Designing a Nanobody Against Ribosomal Silencing Factor RsfS

The site considered here on the bacterial ribosomal silencing factor RsfS mixes oily and charged chemistry. Aromatic and aliphatic side chains, spread over strands, helices and loops, lie beside arginines, aspartates and a lysine. A binder must cover the nonpolar surface without stripping water from polar groups and leaving them unpaired.

Target sequence: MSATSQAIQTARIAAQAANSKIGHDIVAFDVSQQLAIADVFLIVSGNSEPQVGAIVDEIVAKIIEKEDARPIRREGEREQRWVLLDYGDVVVHVQHQEDRALYNLERLWKDCPQIDLQLN

Starting nanobody sequence: DVQLVESGGGLVQAGGSLRLSCAASGFTGRTLEDYWGRQAPGKGREWVSDIDASTGETYYASSVKGRFTISRDNAKNTLYLQMNNLKPEDTALYYCVKLLLSPTIYIYPVWGQGTQVTVSS

The two are predicted to dock like this:
Amino acid sequence: MSATSQAIQTARIAAQAANSKIGHDIVAFDVSQQLAIADVFLIVSGNSEPQVGAIVDEIVAKIIEKEDARPIRREGEREQRWVLLDYGDVVVHVQHQEDRALYNLERLWKDCPQIDLQLN
Amino acid sequence: DVQLVESGGGLVQAGGSLRLSCAASGFTGRTLEDYWGRQAPGKGREWVSDIDASTGETYYASSVKGRFTISRDNAKNTLYLQMNNLKPEDTALYYCVKLLLSPTIYIYPVWGQGTQVTVSS
């Protein structure tokens, strides 16, 4: 019915990592009622392709450090404009700000509850 | 194996109209969103308009609002962009994008090759 506490914790780790690399427009949605196999979609913007890469690297490093977990699948790393990190119950999207504006993924989930990422 | 083919571009005088089409074939996933974008020579890609696949809600860049209309014909798998009151600054390669959701919850875009629109003054 709702995202698990483990999925929320993983999303918070990812969001804090993205924030530490100056990621922006960081939001997450509880998509568990719309999708069968995922609980959380996390969306992050970066200002440039190198910054997208840095955000991705930090997210991966922090989830390894804190949860000993690695992505099941990674996509989009060649251009570093839209990178997907699939952790199963959490899916992370790191986008260059131009792609964020173009695709506006959060509108797809406007009726889903947002997750408090506890950023500060 | 998804393919998007744009058509309807061409040369038109300022103040004129064109209707662009984007025919989709070969897809088996779920469409989340359809977009029109454009790229003028020497410039980056610019979002023009999009339409939500499930609700039909439409959105427009401020530079085209009131002049352009996005629509979709689900029976024909075709996306349209009606462009009225065209201006020289609308000159660009126009391309459609389909945002797909795979069965494994991977979200990815598919791009068309584009159709050229040239607006003479």
């Amino acid at each position: 019915m709702s995202a698990t506490s483990q999925a929320i914790q993983t999303a918070r780790i990812a969001a804090q990592a993205a924030n530490s690399k100056i990621g922006h427009d960081i939001v997450a949605f509880d998509v568990s009622q719309q999708l069968a196999i995922a609980d959380v979609f996390l969306i992050v913007s970066g200002n440039s392709e190198p910054q997208v890469g840095a955000i991705v690297d930090e997210i991966v490093a922090k989830i390894i450090e804190k949860e000993d977990a690695r992505p099941i699948r990674r996509e989009g790393e060649r251009e570093q404009r839209w990178v997907l990190l699939d952790y199963g119950d959490v899916v992370v999207h790191v986008q260059h700000q131009e792609d964020r504006a173009l695709y506006n993924l959060e509108r797809l989930w406007k009726d889903c509850p947002q997750i408090d990422l506890q950023l500060n | 194996d998804v393919q998007l083919v744009e058509s309807g571009g061409g040369l038109v005088q300022a103040g004129g109209s064109l209707r662009l089409s984007c025919a989709a074939s070969g897809f088996t996933g779920r469409t989340l969103e359809d977009y029109w974008g454009r790229q003028a020579p020497g410039k980056g890609r610019e979002w023009v308009s999009d339409i939500d696949a499930s609700t039909g809600e439409t959105y427009y860049a401020s530079s085209v609002k009131g002049r352009f209309t996005i629509s979709r014909d689900n029976a024909k798998n075709t996306l349209y962009l009606q462009m009225n009151n065209l201006k020289p600054e609308d000159t660009a390669l126009y391309y459609c994008v389909k945002l797909l959701l795979s069965p494994t919850i991977y979200i990815y875009p598919v791009w068309g090759q584009g159709t050229q629109v040239t607006v003479s003054s």

All structures here are models, and each change's effect on binding is computed rather than measured. Residues are numbered sequentially along each chain, not by an antibody scheme. Each round mutates the template, meaning the best design so far, and every mutation is in the binder.

In the starting model, the binder's third complementarity-determining region (CDR3) covers a largely hydrophobic patch that includes target L35, F41, W82 and Y103. CDR1 meets target L102, Y103 and L108, while CDR2 forms salt bridges with target R107 and K110. From the framework, binder R45 pairs with target D99 and binder W47 rests on target L102.

Round 1. L101Y, in CDR3, scores about level with the template. The leucine lies against target L35, whereas the model cannot place the tyrosine variant reliably. A larger, aromatic side chain brings no evident advantage, and the starting design remains the template.

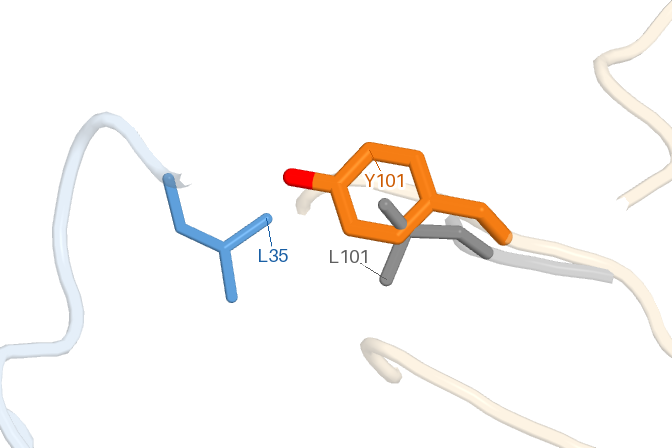
L101Y beside target L35, with the old side chain gray, the new one orange and target residues blue, as in all the close-ups. Here and below, any dashes link polar atoms that lie close in one sampled model; the text follows the consensus of the predictions, so the two can differ.

Round 2. P109I, in CDR3, is predicted to bind worse than the template. The proline sits against the rings of target W82 and Y103, and the variant has no dependable pose. Since isoleucine is also nonpolar, the loss may reflect proline's compact shape or its restraint on the backbone. Proline stays.

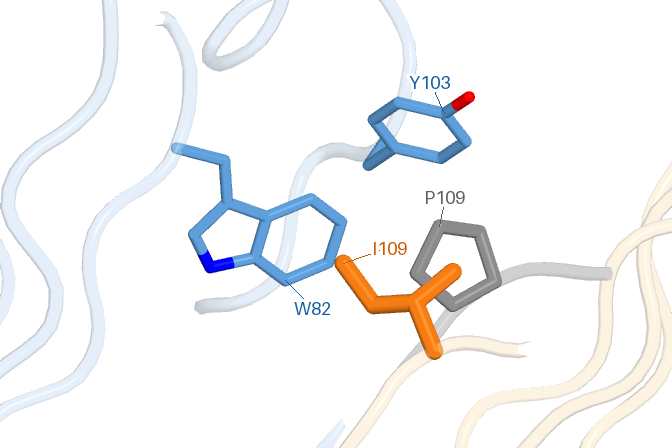
P109I with target W82 and Y103.

Round 3. Y35S, in CDR1, scores below the template. Tyrosine contacts target L102 and Y103 and hydrogen-bonds to the backbone of the latter. The variant's placement is uncertain, but serine has no ring and probably holds its hydroxyl too far away to make the same bond. The mutation is dropped.

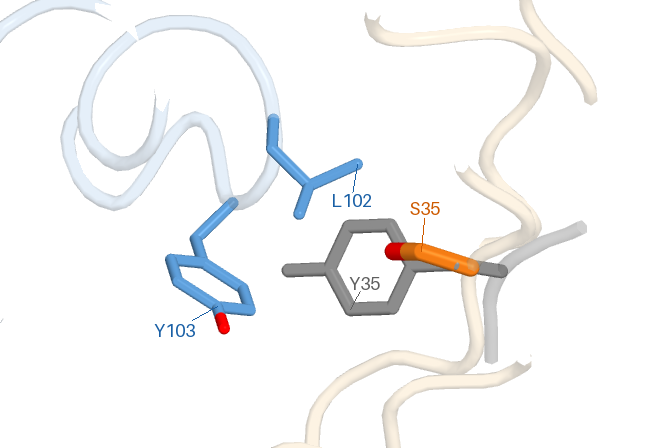
Y35S with target L102 and Y103.

Round 4. Y106H, in CDR3, leaves predicted binding about unchanged. Tyrosine lies against target E75 and L84. Histidine keeps the contact with target L84 and both touches and hydrogen-bonds to target R73 and D86. The new bonds may only repay the cost of taking these polar groups out of water, and the template keeps its tyrosine.

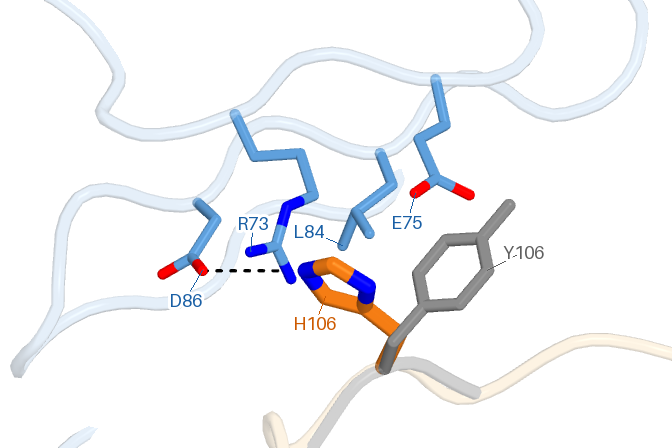
Y106H with target R73, E75, L84 and D86.

Round 5. Y35G in CDR1 and Y59L in CDR2 together score below the template and are discarded. Glycine removes the side chain that engages target L102 and Y103, while leucine replaces a ring lying against target R107. Either could be costly, as round 3 suggests for the first, but the pair yields no trustworthy structure and its effects cannot be separated.

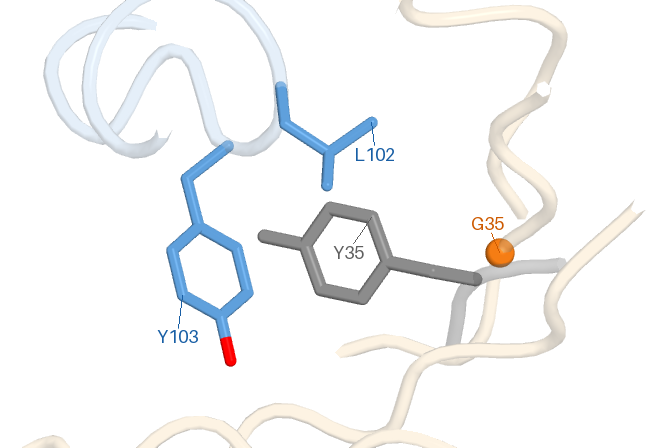
Y35G with target L102 and Y103.

Round 6. The CDR3 pair I105L and Y106A is predicted to bind worse. In the template, which stands, the isoleucine touches target L35, I37 and A38, and the tyrosine touches target E75 and L84. Losing the ring is a plausible cause, although leucine's different branching could also matter. The modelled complex is too uncertain to decide between them.

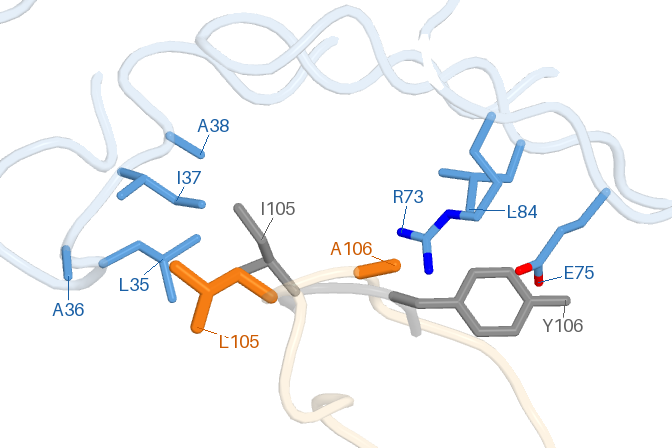
I105L and Y106A with target residues including L35, I37, A38, E75 and L84.

Round 7. Y59R, in CDR2, scores below the template. Tyrosine rests against target R107, a sensible pairing because an aromatic ring can interact favorably with a cation. No reliable pose emerges for the variant, but arginine would remove that ring and bring two positive charges together. Tyrosine is retained.

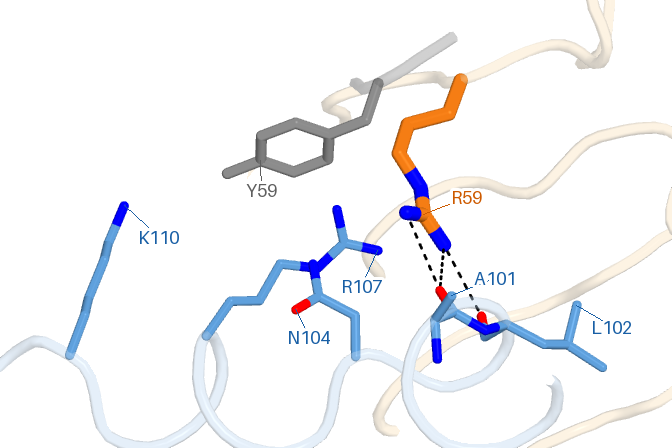
Y59R with target residues including N104, R107 and K110.

Round 8. With E57S, in CDR2, the nanobody is predicted to bind worse. Glutamate forms a salt bridge with target K110, which a short, neutral serine cannot reproduce. That loss may explain the result in this template, although the variant's own contacts are unresolved. Glutamate stays.

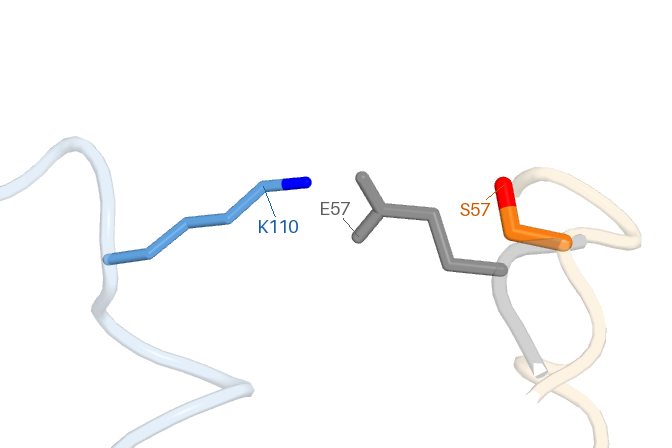
E57S with target K110.

Round 9. L99R, in CDR3, scores below the template and is set aside. Leucine fits against target W82 and Y103, in the hydrophobic part of the site. The variant cannot be positioned with confidence, but a long, charged side chain is probably difficult to accommodate there.

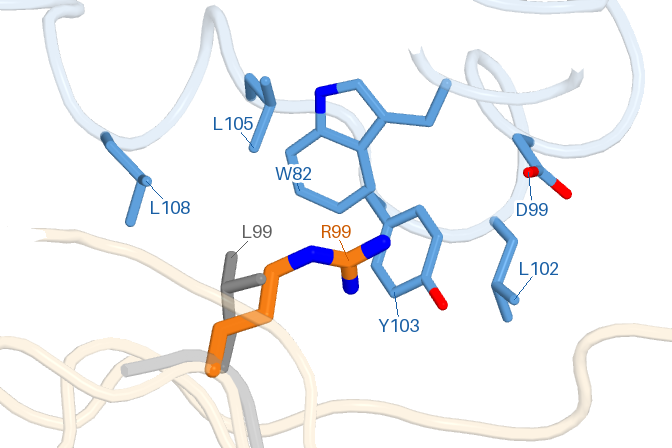
L99R laid onto the template's pose, with target residues including W82, D99, Y103 and L105.

Round 10. E33R, in CDR1, scores above the template. Glutamate only grazes target R107 and L108, whereas arginine lies against both and hydrogen-bonds to the backbone of target Y103 and N104. These interactions apparently outweigh the nearby positive charge of target R107. Elsewhere, binder L99 gains contact with target L105, and binder Y106 loses target E75. This variant becomes the template.

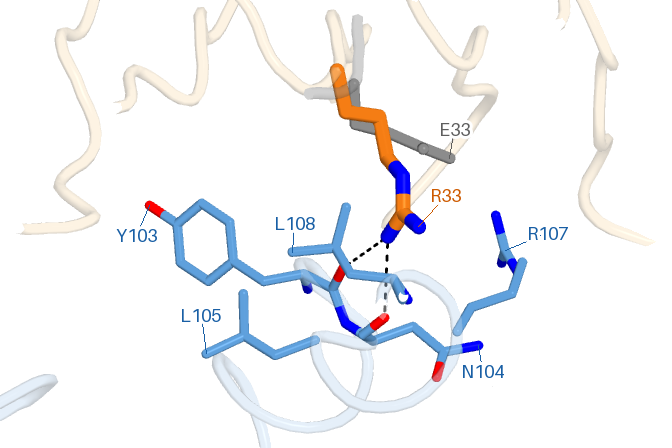
E33R with target Y103, N104, L105, R107 and L108.

Round 11. L101V, in CDR3, is predicted to bind about as well as the new template. Leucine now only brushes target L35, and the shorter valine makes no lasting contact. Binder Y106 also loses a contact with target R73. As in round 1, binder position 101 appears tolerant, and the template is unchanged.

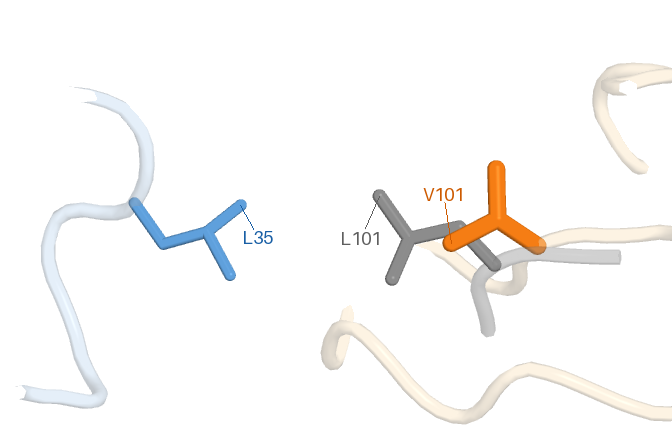
L101V with target L35.

Round 12. R33D and Y35T, both in CDR1, together score far below the template and are rejected. The two original side chains each hydrogen-bond to the backbone of target Y103. Aspartate lacks arginine's reach and donor groups, and threonine lacks tyrosine's length and ring. Losing both attachments could explain the large drop, although there is no dependable pose and neither mutation is isolated.

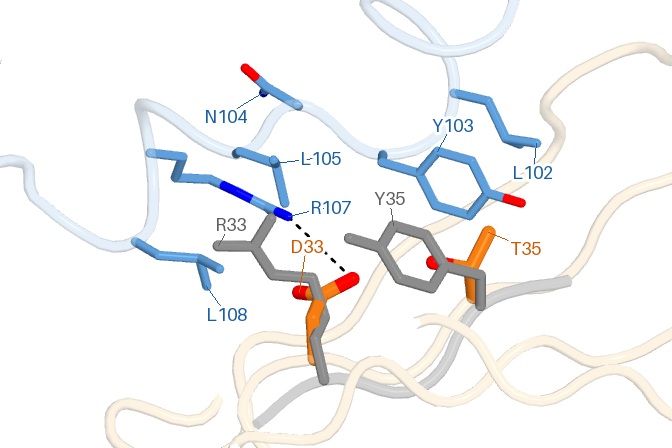
R33D and Y35T with target residues including Y103, N104, R107 and L108.

Round 13. R33S, in CDR1, is predicted to bind worse. Serine gives up arginine's backbone hydrogen bonds and its contact with target R107, and scarcely reaches target L108. Binder Y35 gains target L102, while binder W111 loses target Y103. Arginine is kept, and the comparison suggests that it contributes interactions of its own, beyond removing the original negative charge.

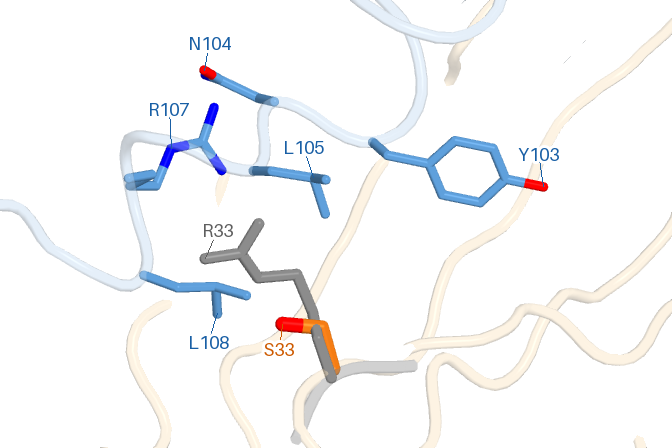
R33S with target Y103, N104, L105, R107 and L108.

Round 14. V97I and I107L, both in CDR3, together score above the template. At binder position 97, either residue contacts target Y103. At binder position 107, leucine keeps target F41 and W82 and exchanges target W109 for H93 and L105. Binder Y106 regains target E75, while binder L99 loses target L105 and binder W111 loses target Y103. A closer hydrophobic fit is a reasonable inference, but neither mutation can be credited alone. Both are carried forward.

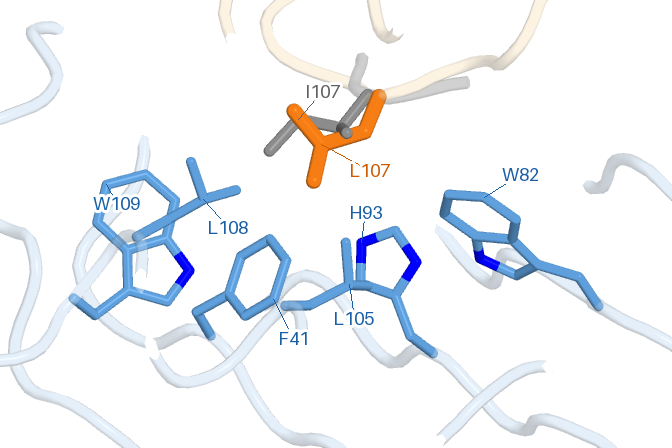
I107L with target residues including F41, W82, H93, L105 and W109.

Round 15. I105G, in CDR3, is predicted to bind better and joins the template. Isoleucine rests on target I37, whereas glycine makes only glancing contact with target L35, A38, F41 and V91. Binder L101 gains target L35, while binder Y106 loses target E75 and binder W111 loses target L102. These contacts do not readily explain the gain. Glycine may let the loop settle closer or adopt a less strained shape.

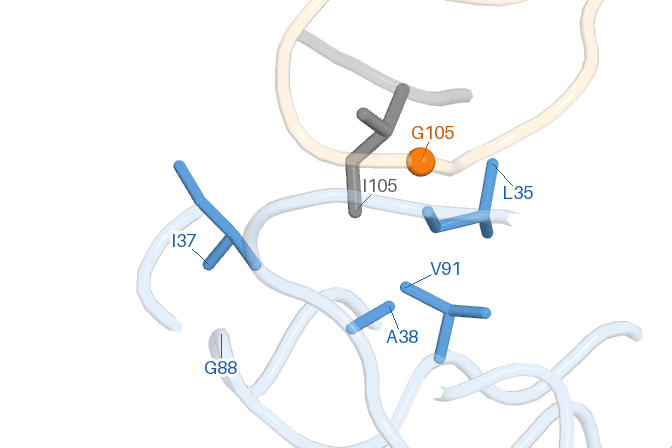
I105G with target L35, I37, A38, G88 and V91.

Round 16. E57S in CDR2 with L101M in CDR3 scores about the same as the template, and neither is adopted. Serine loses the salt bridge to target K110, while methionine keeps leucine's contact with target L35 and also reaches target W109. Because E57S alone scores below its template in round 8, either methionine compensates or the salt bridge matters less in this background.

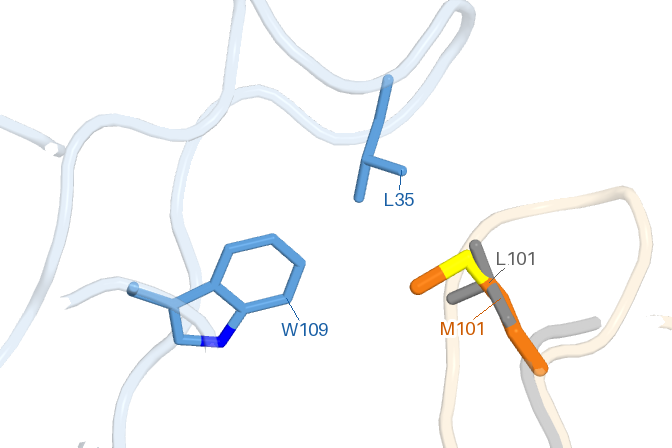
L101M with target L35 and W109.

Round 17. S102G, in CDR3, scores above the template and is carried forward. Neither serine nor glycine holds a persistent contact with the target, so the effect is probably indirect. Binder T104 gains a backbone-to-backbone hydrogen bond with target A38, and the backbone of binder L107 gains one to target H93. Glycine's wider range of backbone angles may allow the loop to align these groups.

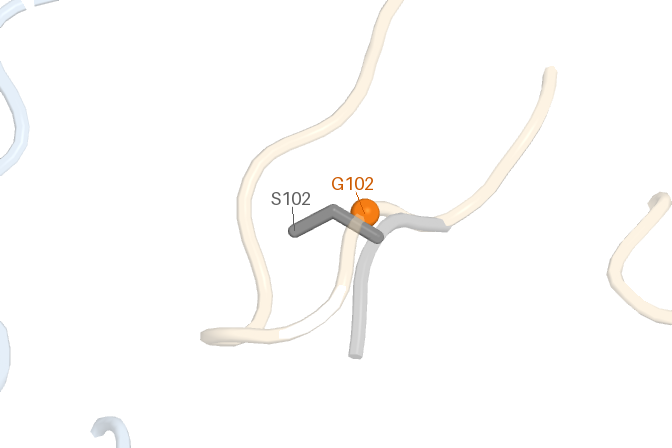
S102G, with no target residue near enough to be drawn.

Round 18. Y35F, in CDR1, is predicted to bind worse. Phenylalanine still lies against target Y103 but cannot hydrogen-bond to its backbone. New contacts of binder L107 with target L108 and binder W111 with target L102 evidently do not compensate. Since only the hydroxyl is removed, its bond probably matters, and tyrosine stays.

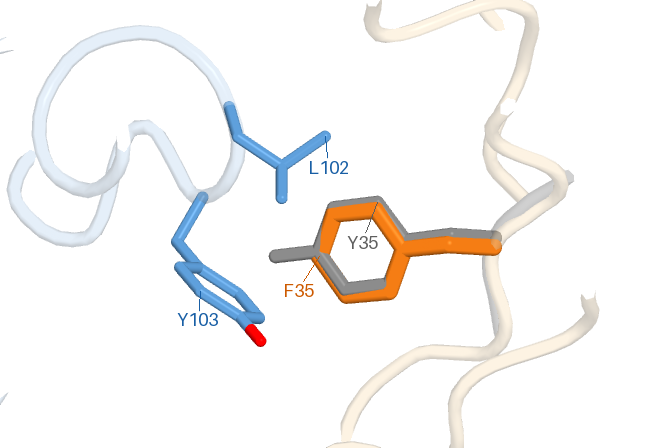
Y35F with target L102 and Y103.

The best design overall is the template from round 17, carrying E33R, V97I, S102G, I105G and I107L. It is predicted to bind far better than the starting nanobody, and its interface is modelled with confidence.

Final sequence: DVQLVESGGGLVQAGGSLRLSCAASGFTGRTLRDYWGRQAPGKGREWVSDIDASTGETYYASSVKGRFTISRDNAKNTLYLQMNNLKPEDTALYYCIKLLLGPTGYLYPVWGQGTQVTVSS

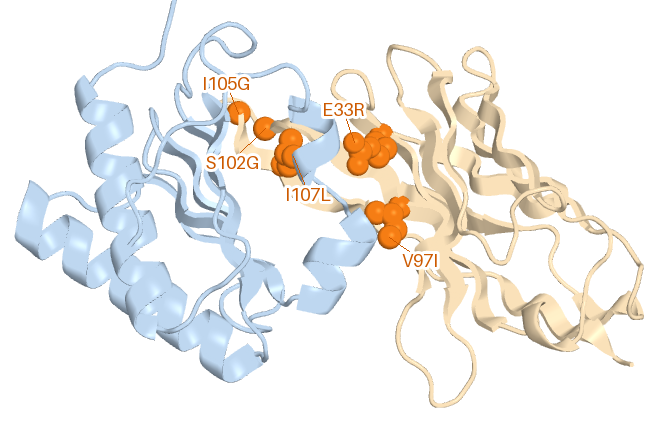
The whole final complex, with the target pale blue, the binder pale orange and the side chains that differ from the start as orange spheres.

The predictions favor a binder that reaches the backbone of target Y103 and N104 with long hydrogen-bonding side chains. Binder R33 and Y35 fill this role, and the tyrosine appears to need both ring and hydroxyl. Beside them, nonpolar binder residues I97, L99, L107 and P109 cover target F41, W82, Y103 and L105. Glycine is favored at binder positions 102 and 105, perhaps because it helps CDR3 fit against the target.

Around this center, binder Y59 and D50 offer target R107 a ring and a countercharge. Binder D50, like L32, R45 and W47, keeps its contacts but is untested. Binder position 101 tolerates several side chains and 106 accepts histidine, while the value of glutamate at 57 may depend on its background. The predictions disfavor serine at binder position 33, serine or phenylalanine at 35, arginine at 59 or 99, and isoleucine in place of the proline at 109.